Q: The target is a Sel1 repeat protein from Candidatus Methanomethylophilus sp. 1R26: MYNLAVMYHEGEGVPKDPQKAAEWYGKASDAGHPEAQYNLGLMLLYGNEIPADPQKALSLFEKAAKAGVQDAKDAMKLARERLSDPEQ

The starting binder is a nanobody, numbered sequentially: QVQLQESGGGLVQAGGSLRLSCAASGHTRSIRIVGWFRQAPGKEREFVGAINLLFDVTSYADSVKDRFTISRDNAKNTVYLEMNNLKPEDTAVYYCAASRRNKVLTGNEEKYDYWGQGTQVTVSS

Folding the sequences together gives this model.
Amino acid sequence: MYNLAVMYHEGEGVPKDPQKAAEWYGKASDAGHPEAQYNLGLMLLYGNEIPADPQKALSLFEKAAKAGVQDAKDAMKLARERLSDPEQ
Amino acid sequence: QVQLQESGGGLVQAGGSLRLSCAASGHTRSIRIVGWFRQAPGKEREFVGAINLLFDVTSYADSVKDRFTISRDNAKNTVYLEMNNLKPEDTAVYYCAASRRNKVLTGNEEKYDYWGQGTQVTVSS
Repeated sequence: MYNLAVMYHEGEGVPKDPQKAAEWYGKASDAGHPEAQYNLGLMLLYGNEIPADPQKALSLFEKAAKAGVQDAKDAMKLARERLSDPEQ
Repeated sequence: QVQLQESGGGLVQAGGSLRLSCAASGHTRSIRIVGWFRQAPGKEREFVGAINLLFDVTSYADSVKDRFTISRDNAKNTVYLEMNNLKPEDTAVYYCAASRRNKVLTGNEEKYDYWGQGTQVTVSS
């Protein structure tokens, strides 16, 4: 699930498809995959490829950080800033 | 295993423009982030801007926002820094840096694993 999401996100071996990448990240995330939780969180935080959802992004980053994804800590900070100031 | 090479530096008059290139070679497949930094004489190296190549997002230091633009050409494994409306304060050695880690864009130098040798940009008044 996670590797397939990355393939669609990068466009490796298949045309790049951020929507399919988000779907497969979502499936892997629901199965508890920490890097999938992190990458889906970034997609929801940035909102350039799928609609933004900073609240859901924060929740995903918290799960990933607890599971040892250190980069999620910085992402949580950015998500909280976005929730305090909804204008980008 | 990754080599970065800056080019495009030089002398330019204030108000002018330059485009720097950061060409990557070696094991470039999983580079996620490219950052630009600069160091003026007698100053600490400072963040200019960065791009996340997976998410296609950019971030810039406030001092260069609206004047500098980062773009890329995946076919050439090259990231560009377009610098417009240059000021004497932009005079510095410019470095590109890269990370394989997919992270929030950052000006923290220790988060970048690979560094170029730098290219000089001189803006005359």

A: All binding outcomes here are predictions, drawn from computed structures of the complex rather than measurements.

Q: What do T58I in CDR2 and K103L in CDR3 do in the first trial?

A: Together they are predicted to improve binding, and both enter the current lead. Lys103 rests against target Asp71, whereas leucine only grazes target Tyr38, Tyr46 and Asp71. Binder Asn102 also settles against Tyr38. Position 58 has no stable contact either way, but neither change can be credited alone.

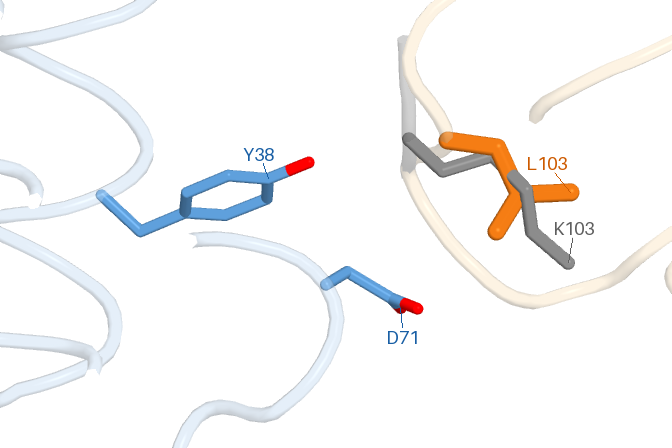
K103L beside target Tyr38 and Asp71, with the old side chain gray, the new one orange and target residues blue. These views use one predicted model apiece and draw its polar contacts as dashes; only those that persist from model to model count as bonds in the text.

Q: What about V104A in CDR3?

A: It is computed to be strongly unfavorable. Alanine still meets target Ala75 and adds target Asp74, but binder Asn102 stops leaning on target Tyr38. Valine's larger nonpolar surface may cover this helical patch better.

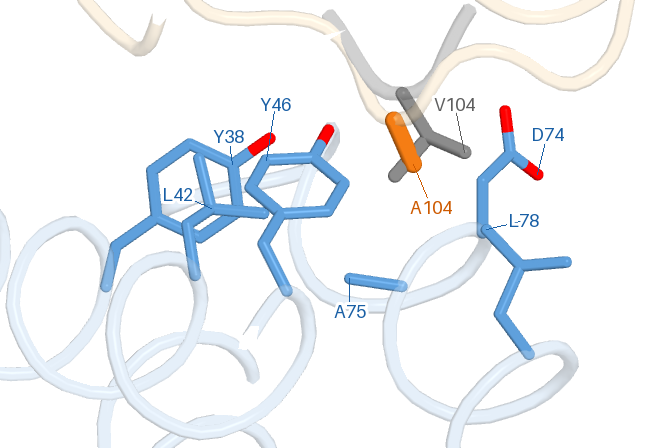
V104A among target Tyr38, Asp74, Ala75 and Leu78.

Q: How does F55S in CDR2 fare?

A: Predicted binding is about the same, so Phe55 stays. Its ring touches target His9, Asn39, Leu42, Met43 and Tyr46; serine keeps only Tyr46 and the backbone hydrogen bond to target Asn48. New contacts elsewhere, including a backbone bond between binder Leu54 and target Lys16, may compensate.

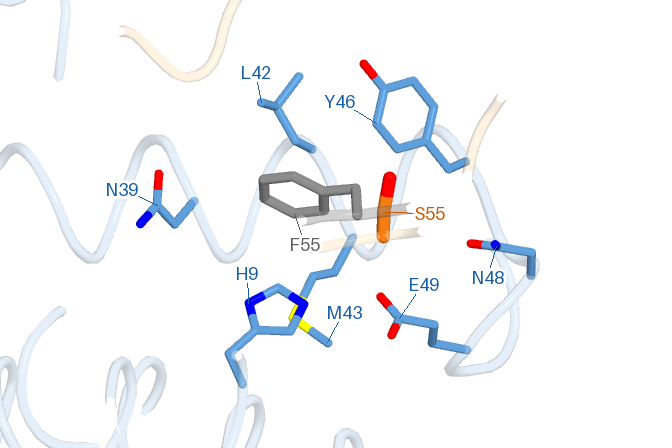
F55S among target His9, Asn39, Leu42, Met43, Tyr46 and Asn48.

Q: And R32S in CDR1 with N102G in CDR3?

A: The pair is predicted to impair binding severely. In the current lead, Arg32 forms a salt bridge with target Glu10, and Asn102 hydrogen-bonds to target Tyr38 and Asn39. The variant cannot be placed reliably on the target, so its contacts are unknown, as is each change's share of the loss.

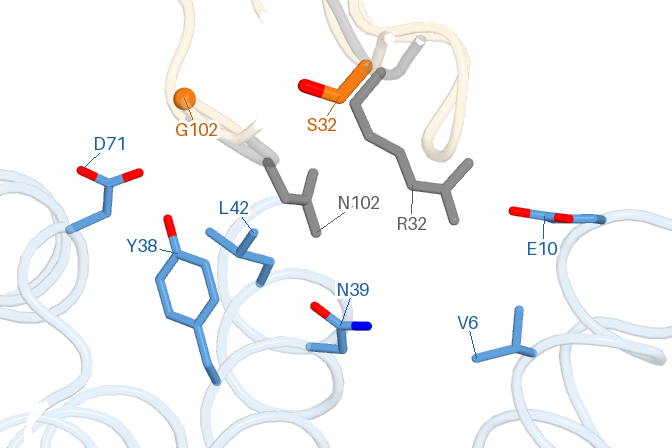
N102G and R32S with target Glu10, Tyr38 and Asn39.

Q: What happens with R32N plus V57E in CDR2?

A: This trial is computed to be unfavorable. Asn32 gives up the bridge to target Glu10. Glu57 keeps valine's contact with target Tyr46 and hydrogen-bonds to target Asn48, which loses its bond to the backbone of binder Phe55. The missing positive charge is a plausible cause, though not isolated here.

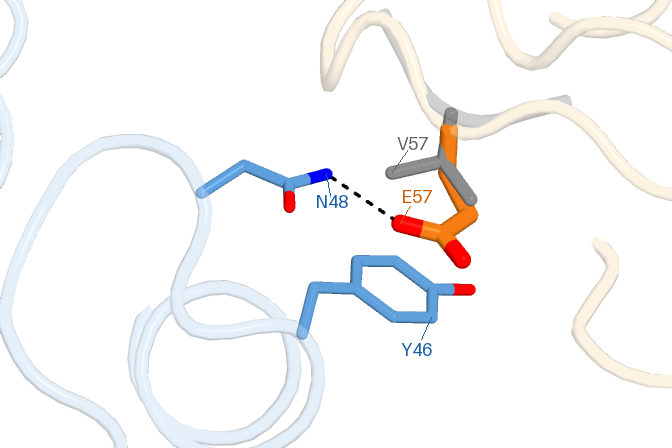
V57E beside target Tyr46 and Asn48.

Q: What does R101Q in CDR3 do?

A: It leaves predicted binding essentially unchanged and is not kept. Neutral glutamine loses the salt bridge to target Asp71, while binder Val104 and Leu105 gain contact with target Leu78 and Asp74, respectively. That bridge seems dispensable.

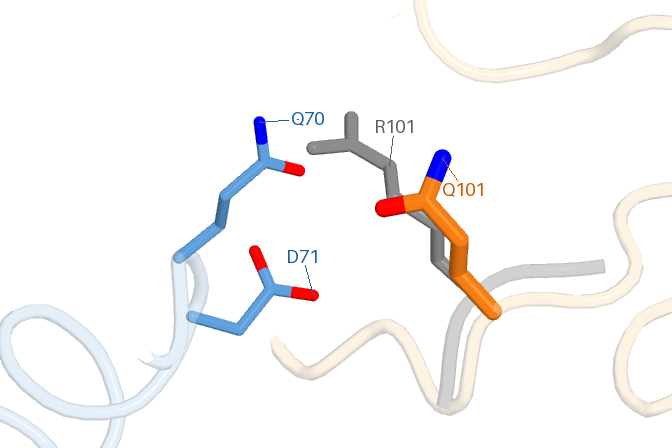
R101Q near target Gln70 and Asp71.

Q: And R29K in CDR1?

A: The change is computed to be neutral, and Arg29 remains. Lysine lies against target Glu12 and pairs with its charge just as arginine does, so either appears to serve.

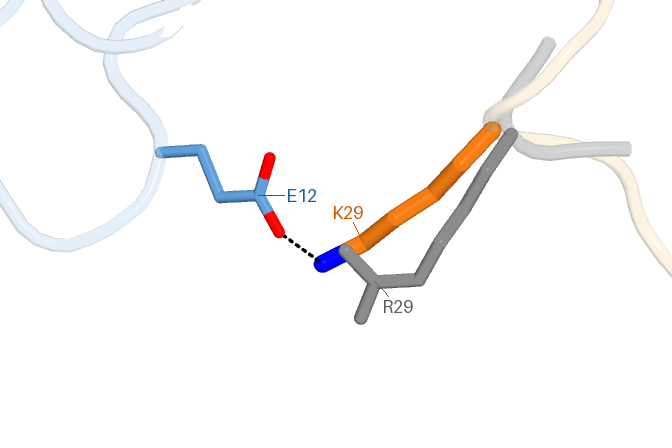
R29K beside target Glu12.

Q: How does N102Y turn out?

A: It is predicted to impair binding. The backbone bond to target Tyr38 survives, but the packing against that ring and the hydrogen bond to target Asn39 go. Binder Arg32 also loses target Glu10, suggesting that the bulky tyrosine disturbs the surrounding fit.

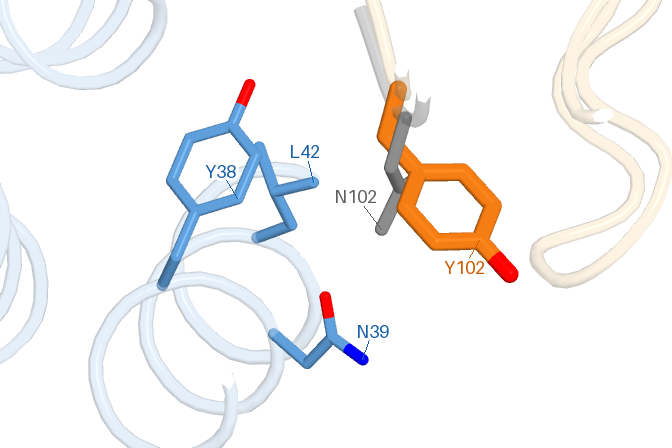
N102Y with target Tyr38, Asn39 and Leu42.

Q: What about R32I alone?

A: The computed effect is unfavorable. Isoleucine cannot pair with target Glu10 and finds no lasting contact instead. Because this change stands alone, it supports a real contribution from arginine's salt bridge in the model.

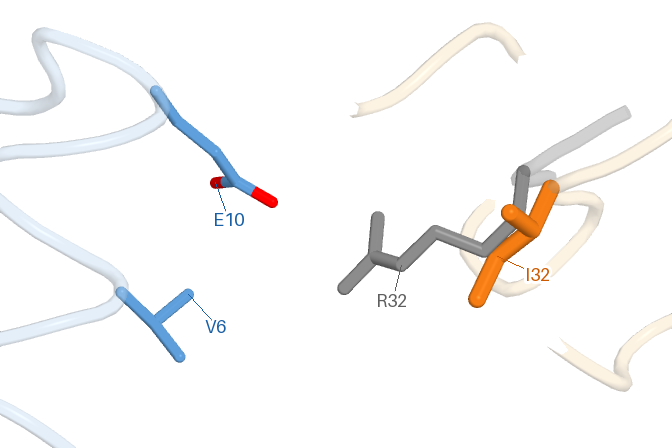
R32I near target Val6 and Glu10.

Q: And I33V, next door in CDR1?

A: It is predicted to improve binding and joins the current lead. Neither side chain holds a contact with the target. Binder Arg101 gains packing against target Asp71, while binder Asn102 loses its packing against target Tyr38. These shifts do not clearly explain the gain.

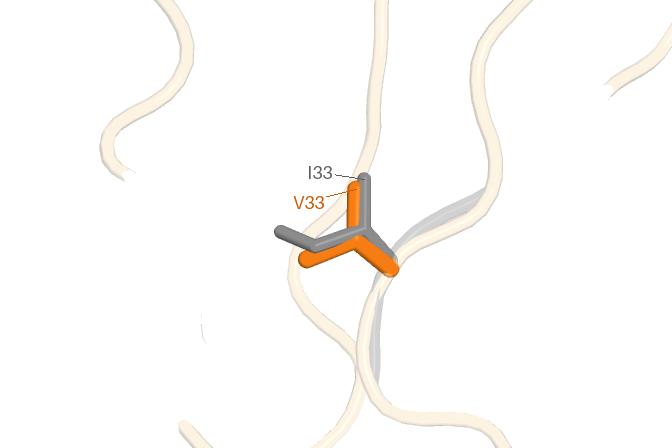
I33V, with no target residue close enough to draw.

Q: What comes of S99V in CDR3?

A: This change is computed to be favorable and is carried forward. Neither serine nor valine engages the target steadily, but binder Leu54 gains a backbone hydrogen bond to target His9, and binder Asn102 and Val104 reach target Leu42 and Leu78, respectively. Binder Lys111 loses a salt bridge to target Asp71. The branched valine may act indirectly by shaping the loop.

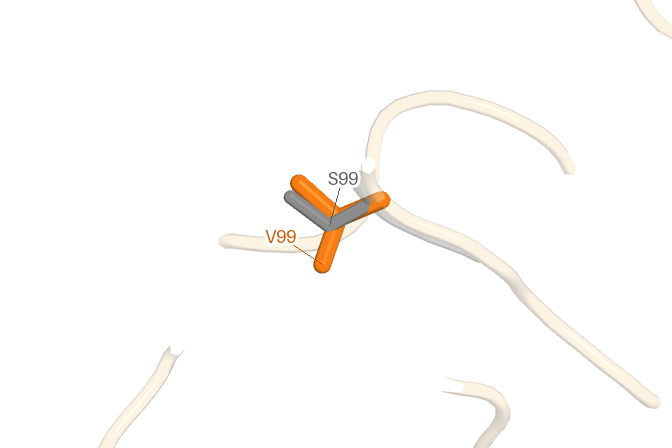
S99V, with no target residue near enough to show.

Q: How does N102L compare with the current lead?

A: It is predicted to impair binding greatly. Leucine retains the backbone bond to target Tyr38 and the contact with target Leu42, but its side chain cannot hydrogen-bond to target Asn39. Tyrosine loses that bond too, which points to a need for asparagine's small polar amide.

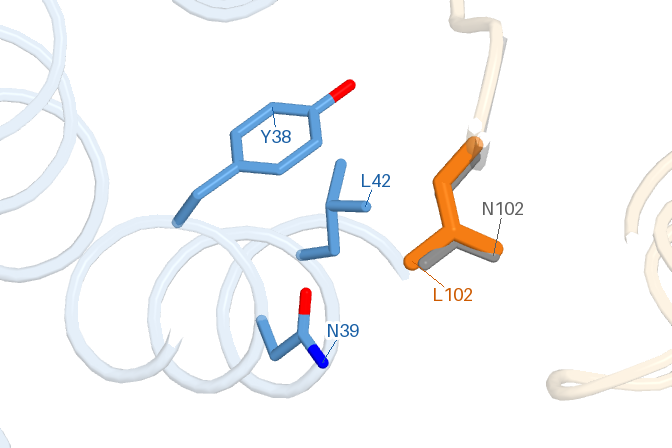
N102L with target Tyr38, Asn39 and Leu42.

Q: And F55Y?

A: Computed binding hardly moves, so phenylalanine is retained. Tyrosine preserves most of the ring's contacts and hydrogen-bonds to the backbone of target Asn39, while binder Leu54 loses its bond to target His9. The exchange may simply balance out.

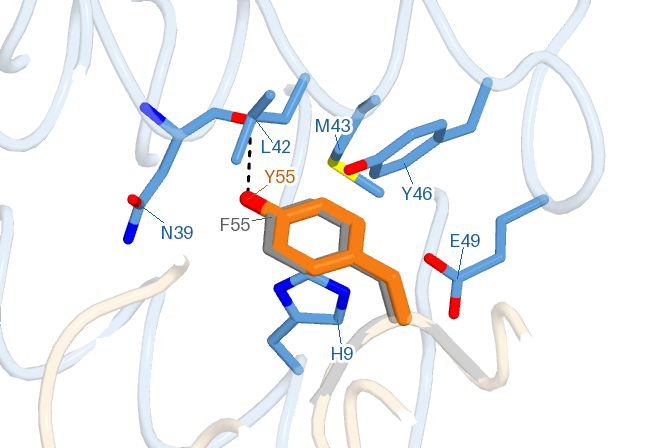
F55Y among target His9, Asn39, Leu42, Met43 and Tyr46.

Q: What does L54I in CDR2 do?

A: It is computed to be highly unfavorable. Isoleucine still sits against target His9 and Glu10, but the backbone hydrogen bond moves from His9 to target Lys16. Branching nearer the backbone may fit poorly, although the contacts hardly account for so large an effect.

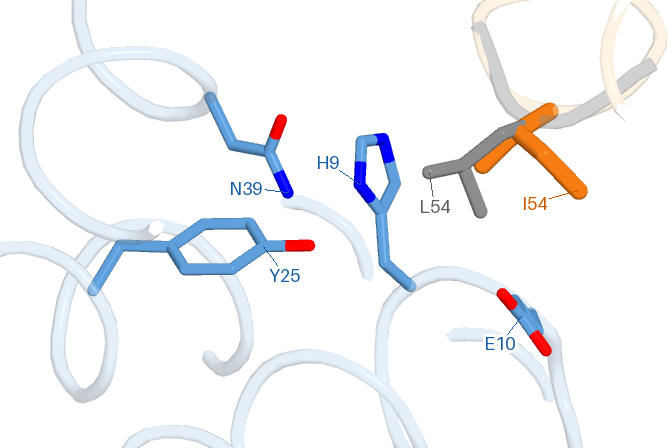
L54I beside target His9, Glu10, Tyr25 and Asn39.

Q: What about R32P with F55M?

A: Together they are predicted to impair binding sharply. Methionine reproduces phenylalanine's contacts, whereas proline loses the bridge to target Glu10. Binder Leu54 also parts from Glu10, and binder Asp56 from target Lys16. Proline, uncharged and restrictive to the backbone, is the likelier cause, but this trial cannot separate the two.

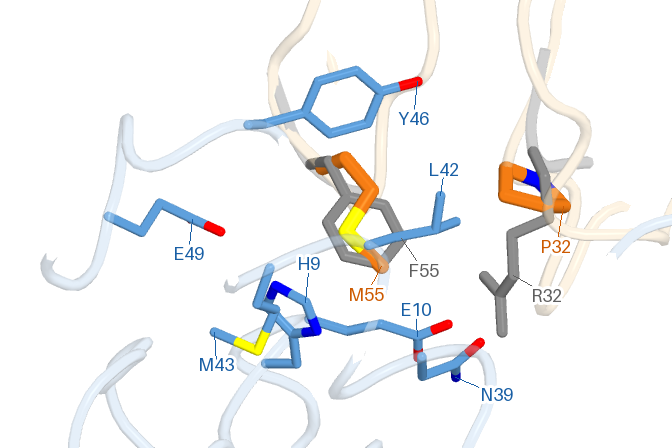
F55M and R32P with target His9, Glu10, Leu42, Met43 and Tyr46.

Q: How does L103R fare?

A: The computed result is strongly unfavorable. Leucine only brushes target Tyr46 and Asp71; arginine presses against Asp71 and forms a salt bridge. Meanwhile binder Asn102 and Leu105 lose contact with target Leu42 and Asp74, respectively. Accommodating the long charged chain may cost more than the bridge returns.

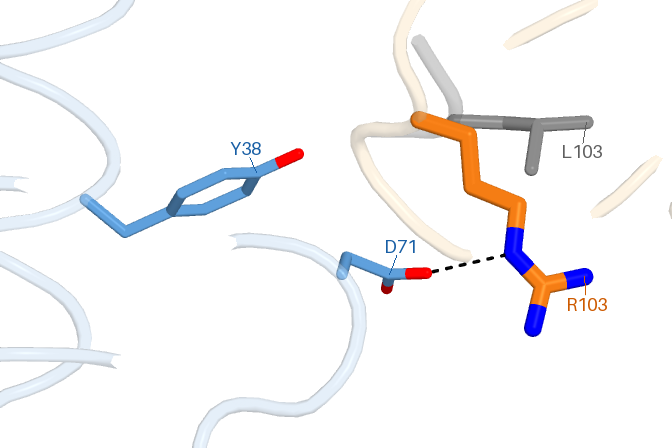
L103R near target Tyr38 and Asp71.

Q: And R29Y together with R32K?

A: This pair is predicted to impair binding. Lys32 maintains the salt bridge to target Glu10, but Tyr29 loses both the packing and the charge pairing with target Glu12. That loss could explain the result, though lysine may also be an imperfect substitute at 32.

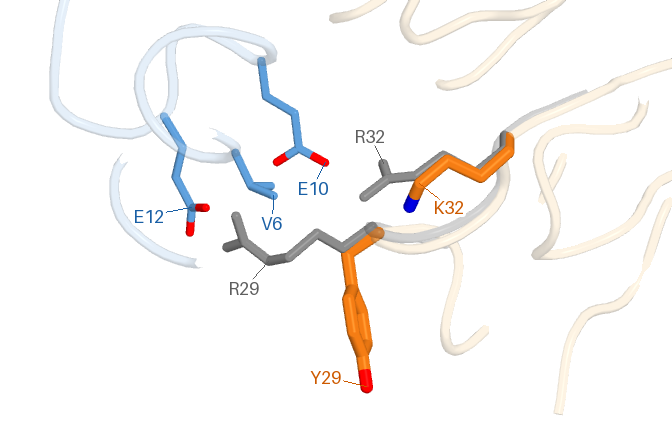
R32K and R29Y with target Val6, Glu10 and Glu12.

Q: What happens with L54S and L103W?

A: They are computed to be very unfavorable. Ser54 trades leucine's contacts with target His9 and Glu10 for hydrogen bonds to target Glu10 and Lys16, while Trp103 lies against target Asp71. Binder Arg29 and Arg101 lose their salt bridges, though binder Lys111 gains one. Lost nonpolar surface at 54 or added bulk at 103 could be responsible.

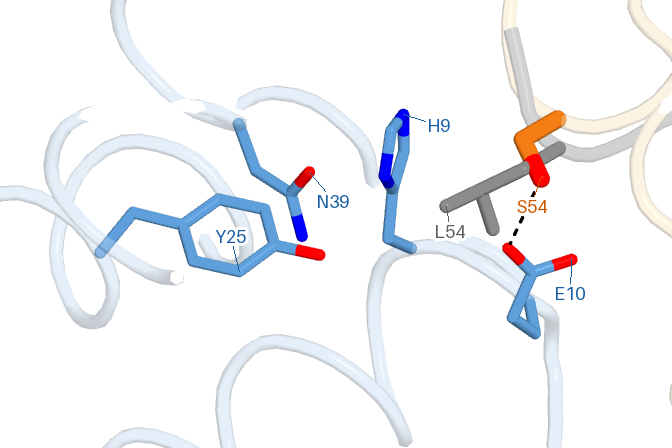
L54S beside target His9, Glu10, Tyr25 and Asn39.

Q: And L54I with D56S, both in CDR2?

A: The combination is predicted to impair binding heavily. Ile54 keeps its packing but lacks the backbone bond to target His9. Ser56 escapes aspartate's repulsion from target Glu49 and gains a backbone bond to target Asn48, but forfeits the salt bridge to target Lys16. Since L54I alone fares badly, the effect of D56S is unclear.

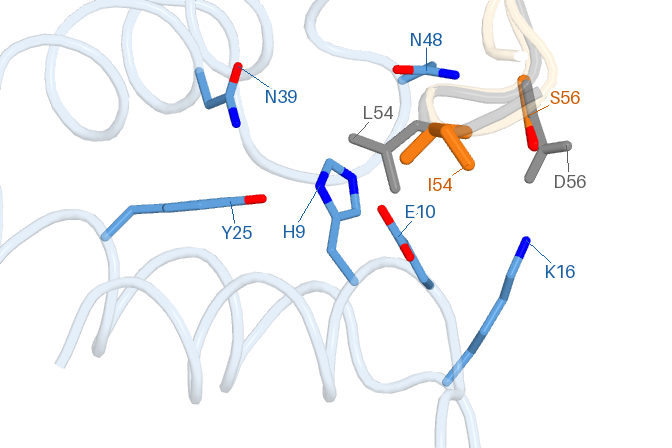
L54I and D56S with target His9, Glu10, Lys16 and Asn48.

Q: Which design is best overall?

A: The one carrying I33V, T58I, S99V and K103L, which together are predicted to improve binding greatly over the start: QVQLQESGGGLVQAGGSLRLSCAASGHTRSIRVVGWFRQAPGKEREFVGAINLLFDVISYADSVKDRFTISRDNAKNTVYLEMNNLKPEDTAVYYCAAVRRNLVLTGNEEKYDYWGQGTQVTVSS

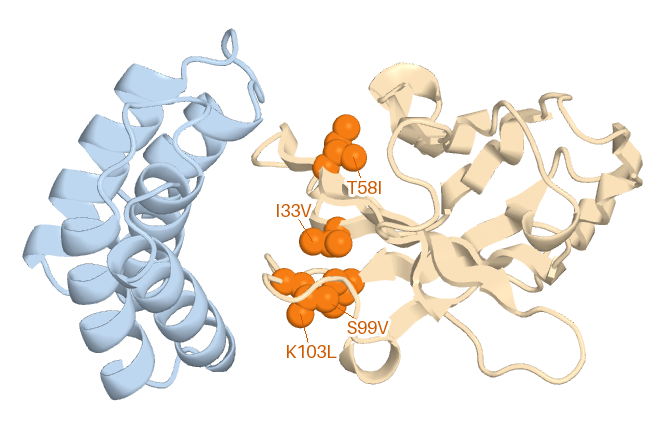
The whole final complex, with the target pale blue, the binder pale orange and side chains that differ from the start as orange spheres.

Q: What does this target want from a binder?

A: The predictions favor binder Arg32 paired with target Glu10, Leu54 against target His9 and Glu10, Asn102 hydrogen-bonded to target Tyr38 and Asn39, and Val104 over target Ala75 and Leu78. A positive charge at binder position 29, facing target Glu12, also seems useful. Positions 55 and 101 are more forgiving than their contacts suggest. Away from the contact surface, valines at 33 and 99 are favored, possibly for supporting the loops.

The predictions argue against removing the charge at 32, isoleucine at 54, leucine or tyrosine at 102, and alanine at 104. At 103 they prefer a lightly touching leucine to arginine, even though arginine offers an extra salt bridge.